The target was the 3-hydroxyacyl-ACP dehydratase FabZ from Entomospira.

Target sequence: MNNIEELIPHRKPFLMVDALTKADKDGCIGERTFHIEEFYFAGHFPEYPVVPGVLLVEALAQCGGAGAREAALVGDDQLFFLAQIESAKFRKQVRPGDTVRYEVTHLRAGGPLLKQSGKVFLGDEVAVEATWTCIAGPKLGS

Starting antibody Fv, numbered sequentially along each chain: VH: EVQLQQSGAELVKPGASVKLSCTASGFTIASHFMHWVKQRPEQGLEWIGRIIRFYGETKYDPKFQGKATITADTSSNTAYLQLSSLTSEDTAVYYCARLRPPAYWGQGTTLTVSS VL: DIVLTQSQKFMSTSVGDRVSVTCKASQNVRFYVAWYQQKPGQSPKALIYSASSRHSGVPDRFTGSGSGTDFTLTISNVQSEDLAEYFCQQYSSVVRTFGGGTKLEIK

Predicted structure:
Amino acid sequence: MNNIEELIPHRKPFLMVDALTKADKDGCIGERTFHIEEFYFAGHFPEYPVVPGVLLVEALAQCGGAGAREAALVGDDQLFFLAQIESAKFRKQVRPGDTVRYEVTHLRAGGPLLKQSGKVFLGDEVAVEATWTCIAGPKLGS
Amino acid sequence: EVQLQQSGAELVKPGASVKLSCTASGFTIASHFMHWVKQRPEQGLEWIGRIIRFYGETKYDPKFQGKATITADTSSNTAYLQLSSLTSEDTAVYYCARLRPPAYWGQGTTLTVSS
Amino acid sequence: DIVLTQSQKFMSTSVGDRVSVTCKASQNVRFYVAWYQQKPGQSPKALIYSASSRHSGVPDRFTGSGSGTDFTLTISNVQSEDLAEYFCQQYSSVVRTFGGGTKLEIK
């Protein structure tokens, strides 16, 4: 198990980032391979499995949160919840067996809000692009 | 300000057990990974394990399985390291630490196991 | 376990010099490397995380670099207070491991 689970609270079956490959004050890069055994492929769609687009936005948010945590832009004692998706464009389908790269830019970090933009790459092509905002939840252990 | 205050030096006999403490001020340990590290002069730094109470997760280096038990008490904001079946190999300085930025280390507790 | 090797156990230098402490990992740890300074009689102090990011309050003369398996801590304009032992640490896996340390003496 790599360290991604020490950066974000997400666990199987709802952990959508395998690893970070870069993280700094400006952004982060992550990667993930999707497998046919993942729970949503049975229903989306039974004879045409594709990763739901909304789960790719969730994956970008997970990657962005992990990257912000690694770069010390947000506190370790707070959860962040997705509050708004300002925009999302779905350009290409991601299928079982595909490996994607997440590229996330921190637009605003270091307060109660974490605003980011990002892209999901399949090879050199953009499959998804989005802008979203997370807000800080209750502090853990208070 | 953040501090990790560790319990005082211990002198114990082989075969006994000891429980070391690490009390945090300036933050709540329940929501942070708290680590324990062993240091011997010729062996360097050895990671023992870590705990986070919020997730109920405790992990150990396999070579400390059965030797070390890490716990935490949220009401006293204190992490603990218990070492069992002590031998001379357990003679060391033990640190508690929060390793994520901003990082903090306790002052260390010297344990001497001597007959 | 991921083994970290600091090939130089001991280095001697002078105030104002530039020195580099190396750390080699037995497998790819990406950028998940931290560096610690330990002065005689003191607990470790964090210098670098994420291979190259300075912790708050760490002087600019401390620079981390590298990725994958080869990492370097560079101290430019060495000061007398930099007399310490320096350790690398990987956190690519749940089980952390440390390098054996490099003792820096200042003449």
């Amino acid at each position: 198990m790599n360290n991604i689970e020490e950066l974000i609270p997400h666990r199987k079956p709802f952990l959508m980032v395998d690893a970070l490959t870069k993280a700094d004050k400006d952004g982060c890069i992550g990667e993930r391979t999707f497998h046919i055994e993942e729970f949503y492929f049975a229903g989306h769609f039974p004879e045409y499995p594709v990763v739901p687009g909304v789960l790719l936005v969730e994956a970008l948010a997970q990657c962005g949160g992990a990257g912000a945590r690694e770069a010390a832009l947000v506190g370790d004692d707070q959860l962040f919840f997705l509050a708004q998706i300002e925009s999302a464009k779905f350009r290409k389908q991601v299928r079982p067996g595909d490996t994607v790269r997440y590229e996330v830019t921190h637009l605003r970090a270091g307060g109660p809000l974490l605003k980011q933009s990002g892209k999901v790459f399949l090879g050199d092509e953009v499959a998804v692009e989005a802008t979203w905002t997370c807000i800080a939840g209750p502090k853990l252990g208070s | 300000e953040v501090q990790l205050q560790q319990s005082g030096a211990e002198l114990v006999k082989p075969g006994a057990s000891v429980k070391l403490s690490c009390t945090a001020s300036g933050f709540t340990i329940a929501s942070h990974f708290m680590h324990w590290v062993k240091q011997r002069p010729e062996q360097g730094l050895e990671w023992i394990g870590r705990i986070i109470r919020f997730y109920g997760e405790t992990k150990y280096d396999p070579k400390f399985q059965g030797k070390a038990t890490i716990t935490a008490d949220t009401s006293s904001n204190t992490a603990y390291l218990q070492l069992s079946s002590l031998t001379s190999e357990d003679t060391a300085v033990y640190y508690c630490a929060r390793l994520r930025p901003p990082a903090y280390w306790g002052q260390g507790t010297t344990l001497t196991v001597s007959s | 376990d991921i083994v970290l090797t600091q090939s130089q156990k001991f280095m001697s230098t002078s105030v104002g010099d530039r020195v580099s402490v190396t750390c080699k990992a037995s497998q790819n740890v990406r950028f998940y490397v931290a560096w610690y300074q330990q002065k005689p009689g003191q607990s470790p102090k964090a210098l670098i995380y994420s291979a190259s990011s300075r912790h708050s309050g760490v002087p600019d003369r401390f620079t981390g670099s590298g990725s994958g398996t080869d990492f370097t801590l560079t101290i430019s304009n060495v000061q007398s207070e930099d007399l310490a032992e320096y350790f690398c640490q990987q956190y690519s896996s749940v089980v952390r491991t440390f390098g054996g340390g490099t003792k820096l003496e200042i003449k």

Every structure and outcome reported here came from model prediction, not from experiment.

## Mutant 1: heavy F54Y, heavy Y55L, light R30Y

Combining heavy F54Y and Y55L in CDR-H2 with light R30Y in CDR-L1 gave a probably much better binder than the starting design. Heavy Y54 still lay against target L140, whereas heavy L55 only grazed target P9 and R11, loosening the tyrosine's contact with P9. Light Y30 kept the contact with target T21 but gave up the salt bridge to target E31, and light Y49 lost its hydrogen bond to the target A71 backbone. These contacts did not explain the gain, and no single substitution could be credited. All three were carried forward as the best design so far.

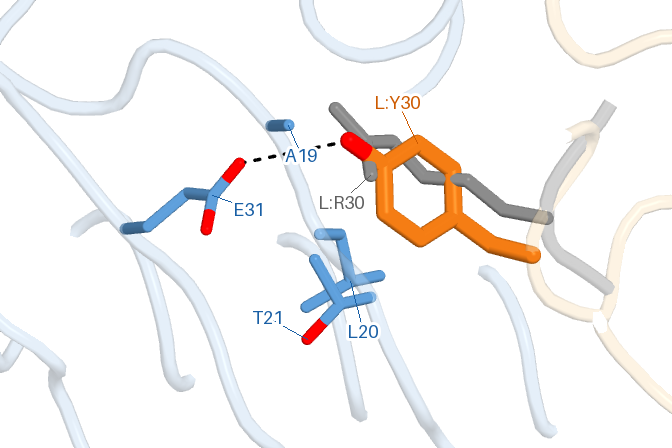
Light R30Y near target L20, T21 and E31, with the old side chain gray, the new one orange and target residues blue. Dashes in these pictures mark polar contacts in a single prediction; only those that persist from model to model count as bonds in the text.

## Mutant 2: heavy S31G

For heavy S31G in CDR-H1, the predicted outcome was a gain of affinity. The serine had rested against target loop residues D77 and L140, which the glycine merely brushed. Heavy H32 now hydrogen-bonded to target D77, and heavy Y54 reached target G141 as heavy T28 left it. Removing the side chain may have let these neighbors settle better, outweighing a new like-charge approach between heavy E57 and target E5. This mutant became the best design so far.

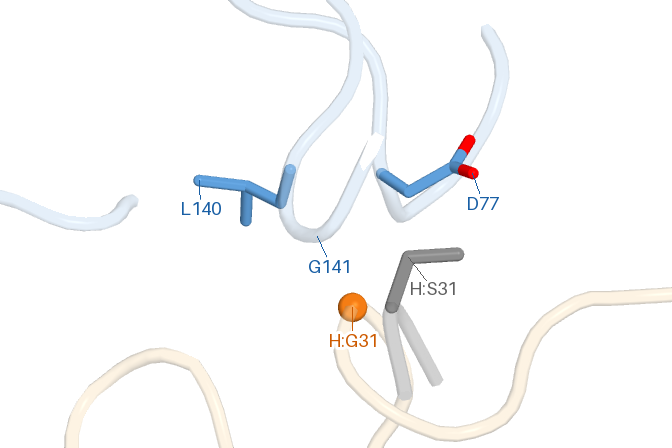
Heavy S31G with target D77, L140 and G141.

## Mutant 3: light S50R

The light S50R variant, altered in CDR-L2, showed poorer predicted binding. The serine had hydrogen-bonded to E70 in a target helix. The arginine instead bonded to the E70 backbone and leaned on E70 and A71, forming no salt bridge despite its charge. Heavy R100 lost its packing and backbone hydrogen bond at target E70, suggesting that the longer side chain disturbed a crowded site. Serine was retained.

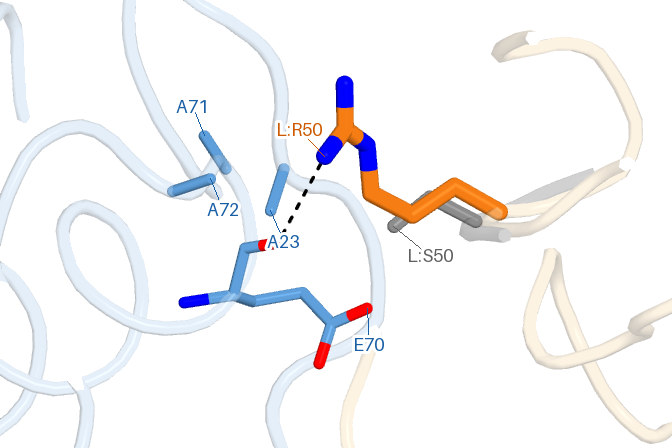
Light S50R with target A23, E70, A71 and A72.

## Mutant 4: heavy G31T

Heavy G31T was expected to weaken binding greatly relative to the best design so far. Threonine restored close contact with target D77 and L140, but the heavy H32 hydrogen bond to D77 and the heavy Y54 contact with target G141 disappeared. Both had also been absent with serine, so a side chain here probably obstructed them. Glycine was kept.

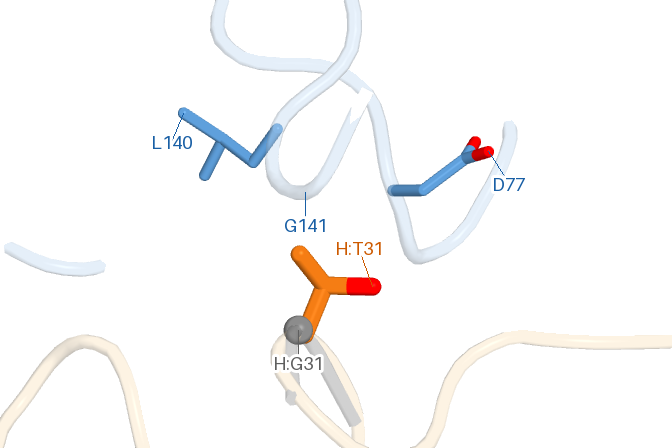
Heavy G31T alongside target D77, L140 and G141.

## Mutant 5: light S93P

Light S93P in CDR-L3 was probably a neutral change for binding. Proline touched target M1 more lightly than serine had, and light Y91 lost its backbone hydrogen bond to target N3, while heavy F33 gained contact with target E5. The loop appeared to tolerate proline's rigid backbone without profiting from it, and the substitution was not adopted.

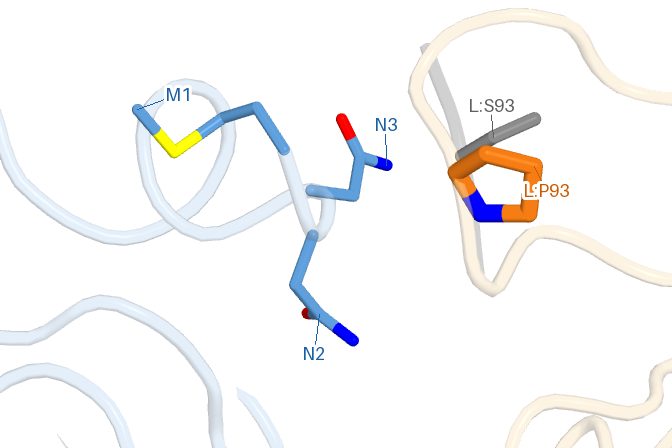
Light S93P with target M1, N2 and N3.

## Mutant 6: heavy R100I

For heavy R100I in CDR-H3, a large loss of affinity was predicted. The arginine had formed salt bridges with target E70 and D76 and hydrogen bonds to the backbone of target R69 and E70. Isoleucine, which can do neither with its side chain, simply lay against target E6 and D76. Heavy R98 and H32 picked up polar contacts with D76, but these apparently could not replace a positive charge reaching into this acidic patch. Arginine stayed.

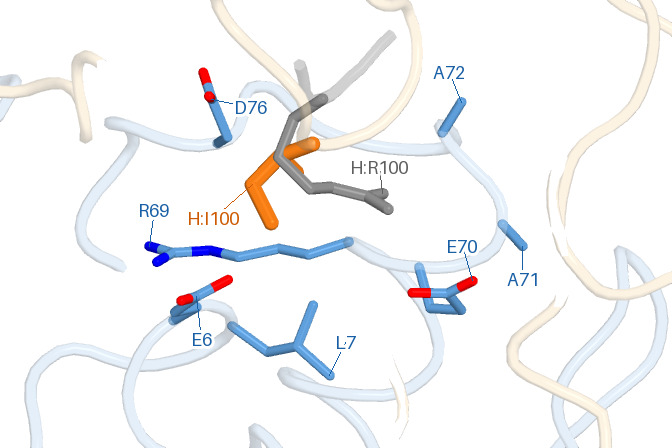
Heavy R100I among target E6, R69, E70 and D76.

## Mutant 7: light F31L

The light F31L variant bound much more poorly in the prediction. The CDR-L1 phenylalanine had spanned target strand residues T21, K22 and A23 and helix residue E70, whereas leucine reached only T21 and K22. Heavy R100 also lost its hydrogen bond to the E70 backbone. The broad aromatic ring probably bridged strand and helix in a way the smaller side chain could not, and it was retained.

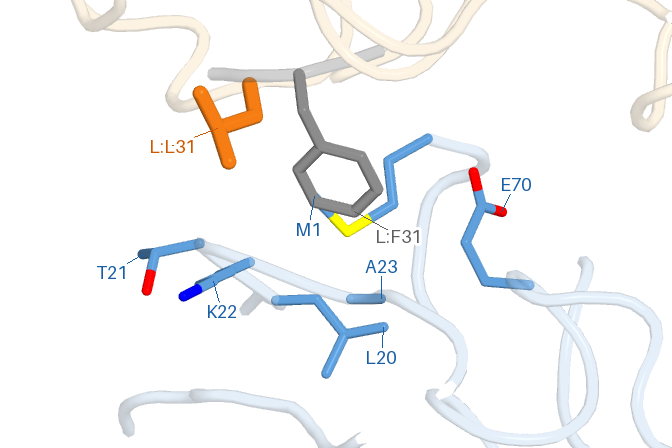
Light F31L with target T21, K22, A23 and E70.

## Mutant 8: heavy R100D

Heavy R100D was expected to weaken binding severely. The complex could not be modelled reliably, so no new contacts could be assigned. A negative charge in place of the arginine would plausibly repel its former salt-bridge partners, target E70 and D76, consistent with the need for a cation suggested by isoleucine. The best design so far was unchanged.

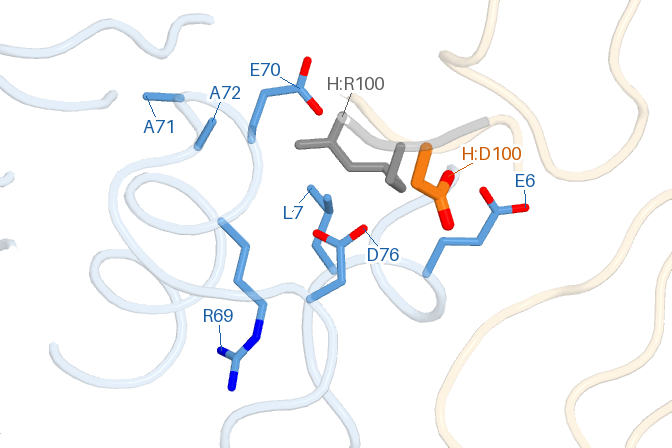
Heavy R100D, overlaid on the earlier design's pose, with target E6, R69, E70 and D76.

## Mutant 9: heavy G31N

Heavy G31N gave a probably much worse binder. Unlike glycine, asparagine pressed against target D77 and L140 and hydrogen-bonded to the L140 backbone. As with threonine, however, heavy H32 lost its bond to D77 and heavy Y54 left target G141. The added polar contact seemed not to repay the disturbance to these neighbors, and glycine remained.

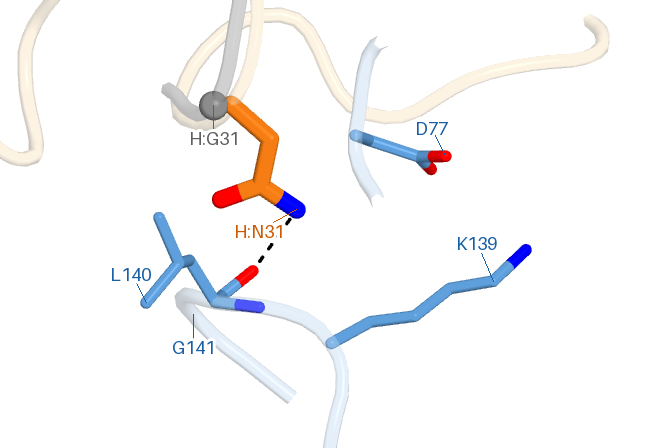
Heavy G31N with target D77, K139, L140 and G141.

## Mutant 10: light S92F

For light S92F in CDR-L3, the predicted outcome was higher affinity. Phenylalanine preserved the serine's backbone-to-backbone hydrogen bond with target N3, and added packing and a backbone hydrogen bond with target N2. Light V94 gained a main-chain hydrogen bond with target M1, and heavy R50 bonded to N3, although light Y32 lost contact with that residue. The ring may have helped seat the target's N-terminus along CDR-L3. This mutant became the best design so far.

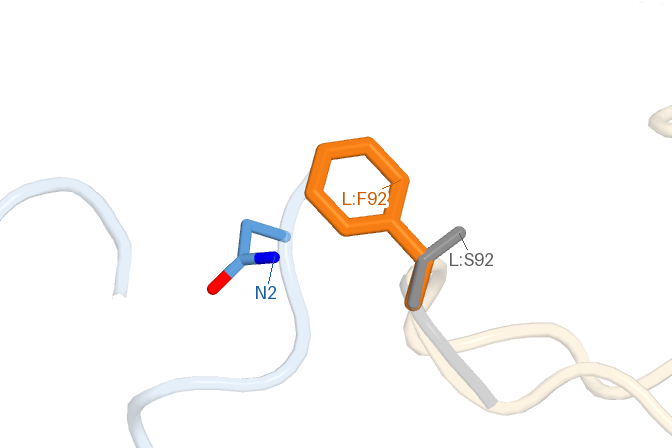
Light S92F beside target N2.

## Mutant 11: light F31L with light F92

The light F31L variant, now built on the design carrying light F92, showed much poorer predicted binding. This time leucine maintained contact with the target strand from L20 to A23, but it again failed to reach target E70. Heavy Y54 also lost target G141 on both occasions. The repeated result suggested that covering the strand was insufficient without the ring's reach to the helix. Phenylalanine was kept.

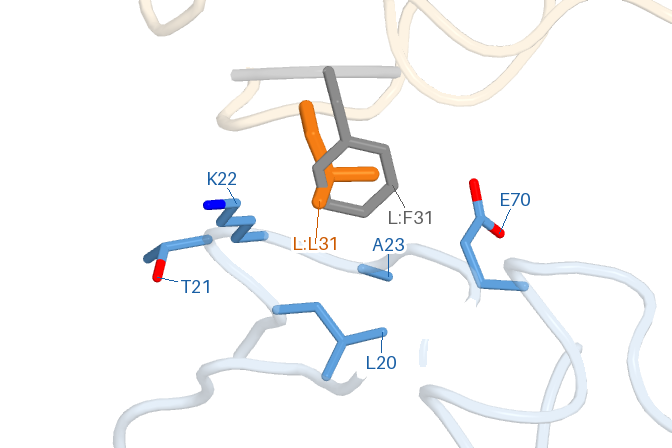
Light F31L with target L20, T21, K22, A23 and E70.

## Mutant 12: heavy Y54F, heavy K59S, light R96N

Together, heavy Y54F, heavy K59S and light R96N were expected to weaken binding greatly. In CDR-H2, heavy F54 held target L140 but not G141, and heavy S59 lost the lysine's faint contact with target E5. In CDR-L3, light N96 made no lasting contact where arginine had formed a salt bridge with target E6. Heavy R100 also lost its packing and backbone hydrogen bond at target E70. Removing positive charge near acidic residues was a plausible cause, but the substitutions were not tested separately. None was carried forward.

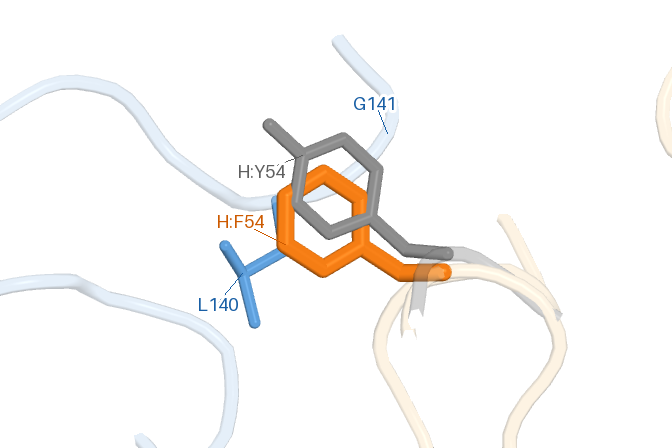
Heavy Y54F with target L140 and G141.

## Mutant 13: heavy A30T

Heavy A30T in CDR-H1 probably left affinity about the same. Threonine made firmer contact with target G141 than alanine had, while heavy Y54 lost its own contact with that residue. One interaction may simply have replaced the other, and alanine was retained.

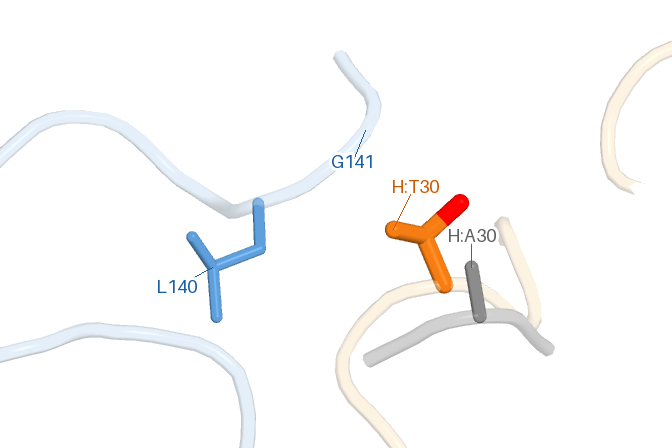
Heavy A30T near target L140 and G141.

## Mutant 14: light S50L

For light S50L, the prediction was a large drop in affinity. Leucine lay against target E70 but could not supply the serine's hydrogen bond. As with arginine at this position, heavy R100 lost its bond to the E70 backbone. Both results suggested that the site suited a small hydroxyl better than a bulky side chain, whether charged or hydrophobic. Serine stayed.

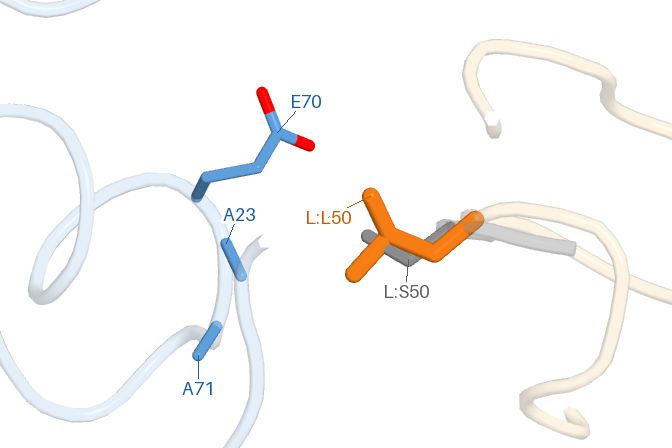
Light S50L with target A23, E70 and A71.

## Mutant 15: light Y91F

The light Y91F variant showed much weaker predicted binding. The CDR-L3 tyrosine had packed against and hydrogen-bonded to target E70, while making a backbone hydrogen bond with target N3. Phenylalanine only skimmed both residues, and heavy R100 lost its packing and backbone hydrogen bond at E70. Because only a hydroxyl was removed, that group probably helped organize the contacts around E70. Tyrosine was kept.

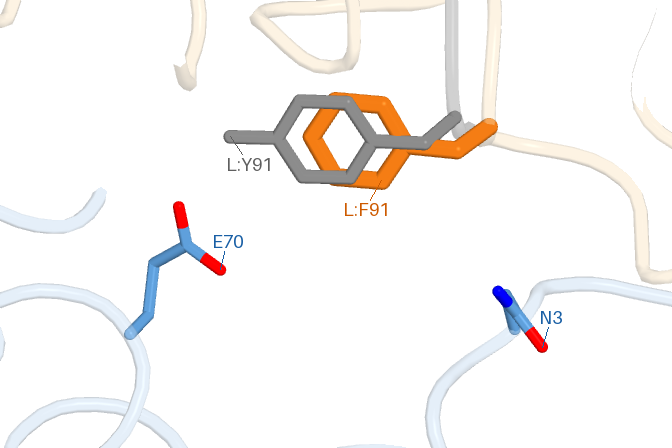
Light Y91F with target N3 and E70.

## Mutant 16: heavy G31R

Heavy G31R was expected to weaken binding. Where glycine had made little contact, arginine lay against target D77, K139 and L140 and bonded to the L140 backbone, but placed its charge near the like charge of K139. The heavy H32 bond to D77 and the heavy Y54 contact with target G141 were again lost. The penalty was smaller than for threonine or asparagine, which the contacts did not explain. Glycine was retained.

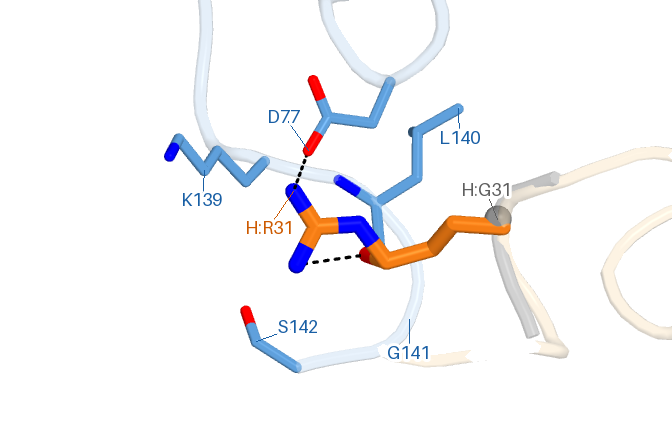
Heavy G31R with target D77, K139, L140 and G141.

## Mutant 17: light S93A

Light S93A was probably neutral for binding. Alanine, like serine, made only glancing contact with target M1 and N3. Together with the proline result, this suggested that the serine hydroxyl contributed little. The substitution was not adopted.

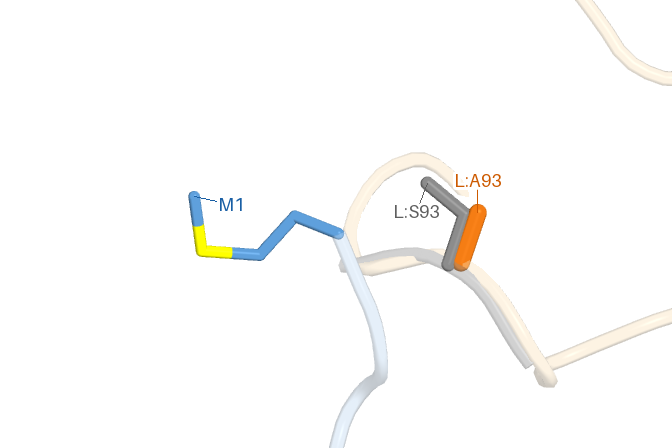
Light S93A beside target M1.

## Final design

Mutant 10 was the best design overall, carrying heavy S31G, F54Y and Y55L and light R30Y and S92F. It was predicted to bind far better than the starting design, and its interface was modelled with confidence.

Final sequence: VH: EVQLQQSGAELVKPGASVKLSCTASGFTIAGHFMHWVKQRPEQGLEWIGRIIRYLGETKYDPKFQGKATITADTSSNTAYLQLSSLTSEDTAVYYCARLRPPAYWGQGTTLTVSS VL: DIVLTQSQKFMSTSVGDRVSVTCKASQNVYFYVAWYQQKPGQSPKALIYSASSRHSGVPDRFTGSGSGTDFTLTISNVQSEDLAEYFCQQYFSVVRTFGGGTKLEIK

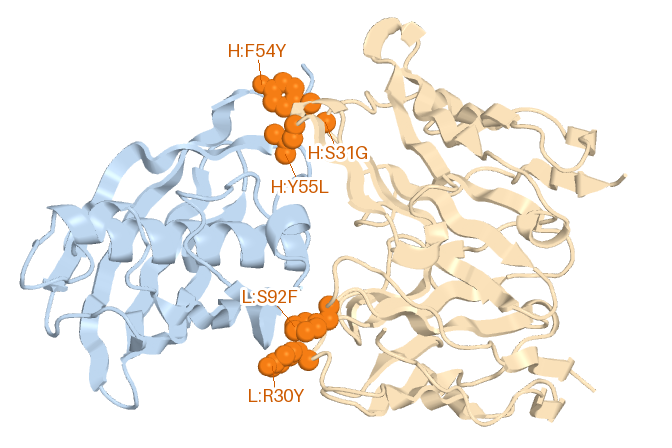
The whole final complex, with the target pale blue, the binder pale orange and side chains differing from the start shown as orange spheres.

## What the predictions favored

The predictions favored an interface centered on target E70. This called for arginine at heavy 100, bridging E70 and D76, hydroxyls from light S50 and Y91, and an aromatic ring at light 31 reaching from the target's L20–A23 strand to E70. Heavy R50 and light R96 paired with target E6, although neither was tested alone.

At the margins, the predictions favored phenylalanine at light 92 against the target's N-terminus, and glycine at heavy 31, apparently leaving room for heavy H32 and Y54 to engage target D77 and G141. Heavy Y54, heavy L55 and light Y30 were supported only as a group. Heavy 30 and light 93 tolerated the changes tried.

The changes to avoid, by these predictions, were a hydrophobic or acidic residue at heavy 100, bulk at light 50, loss of the light Y91 hydroxyl or the light F31 ring, and any of the tested side chains at heavy 31, even those that added direct contacts.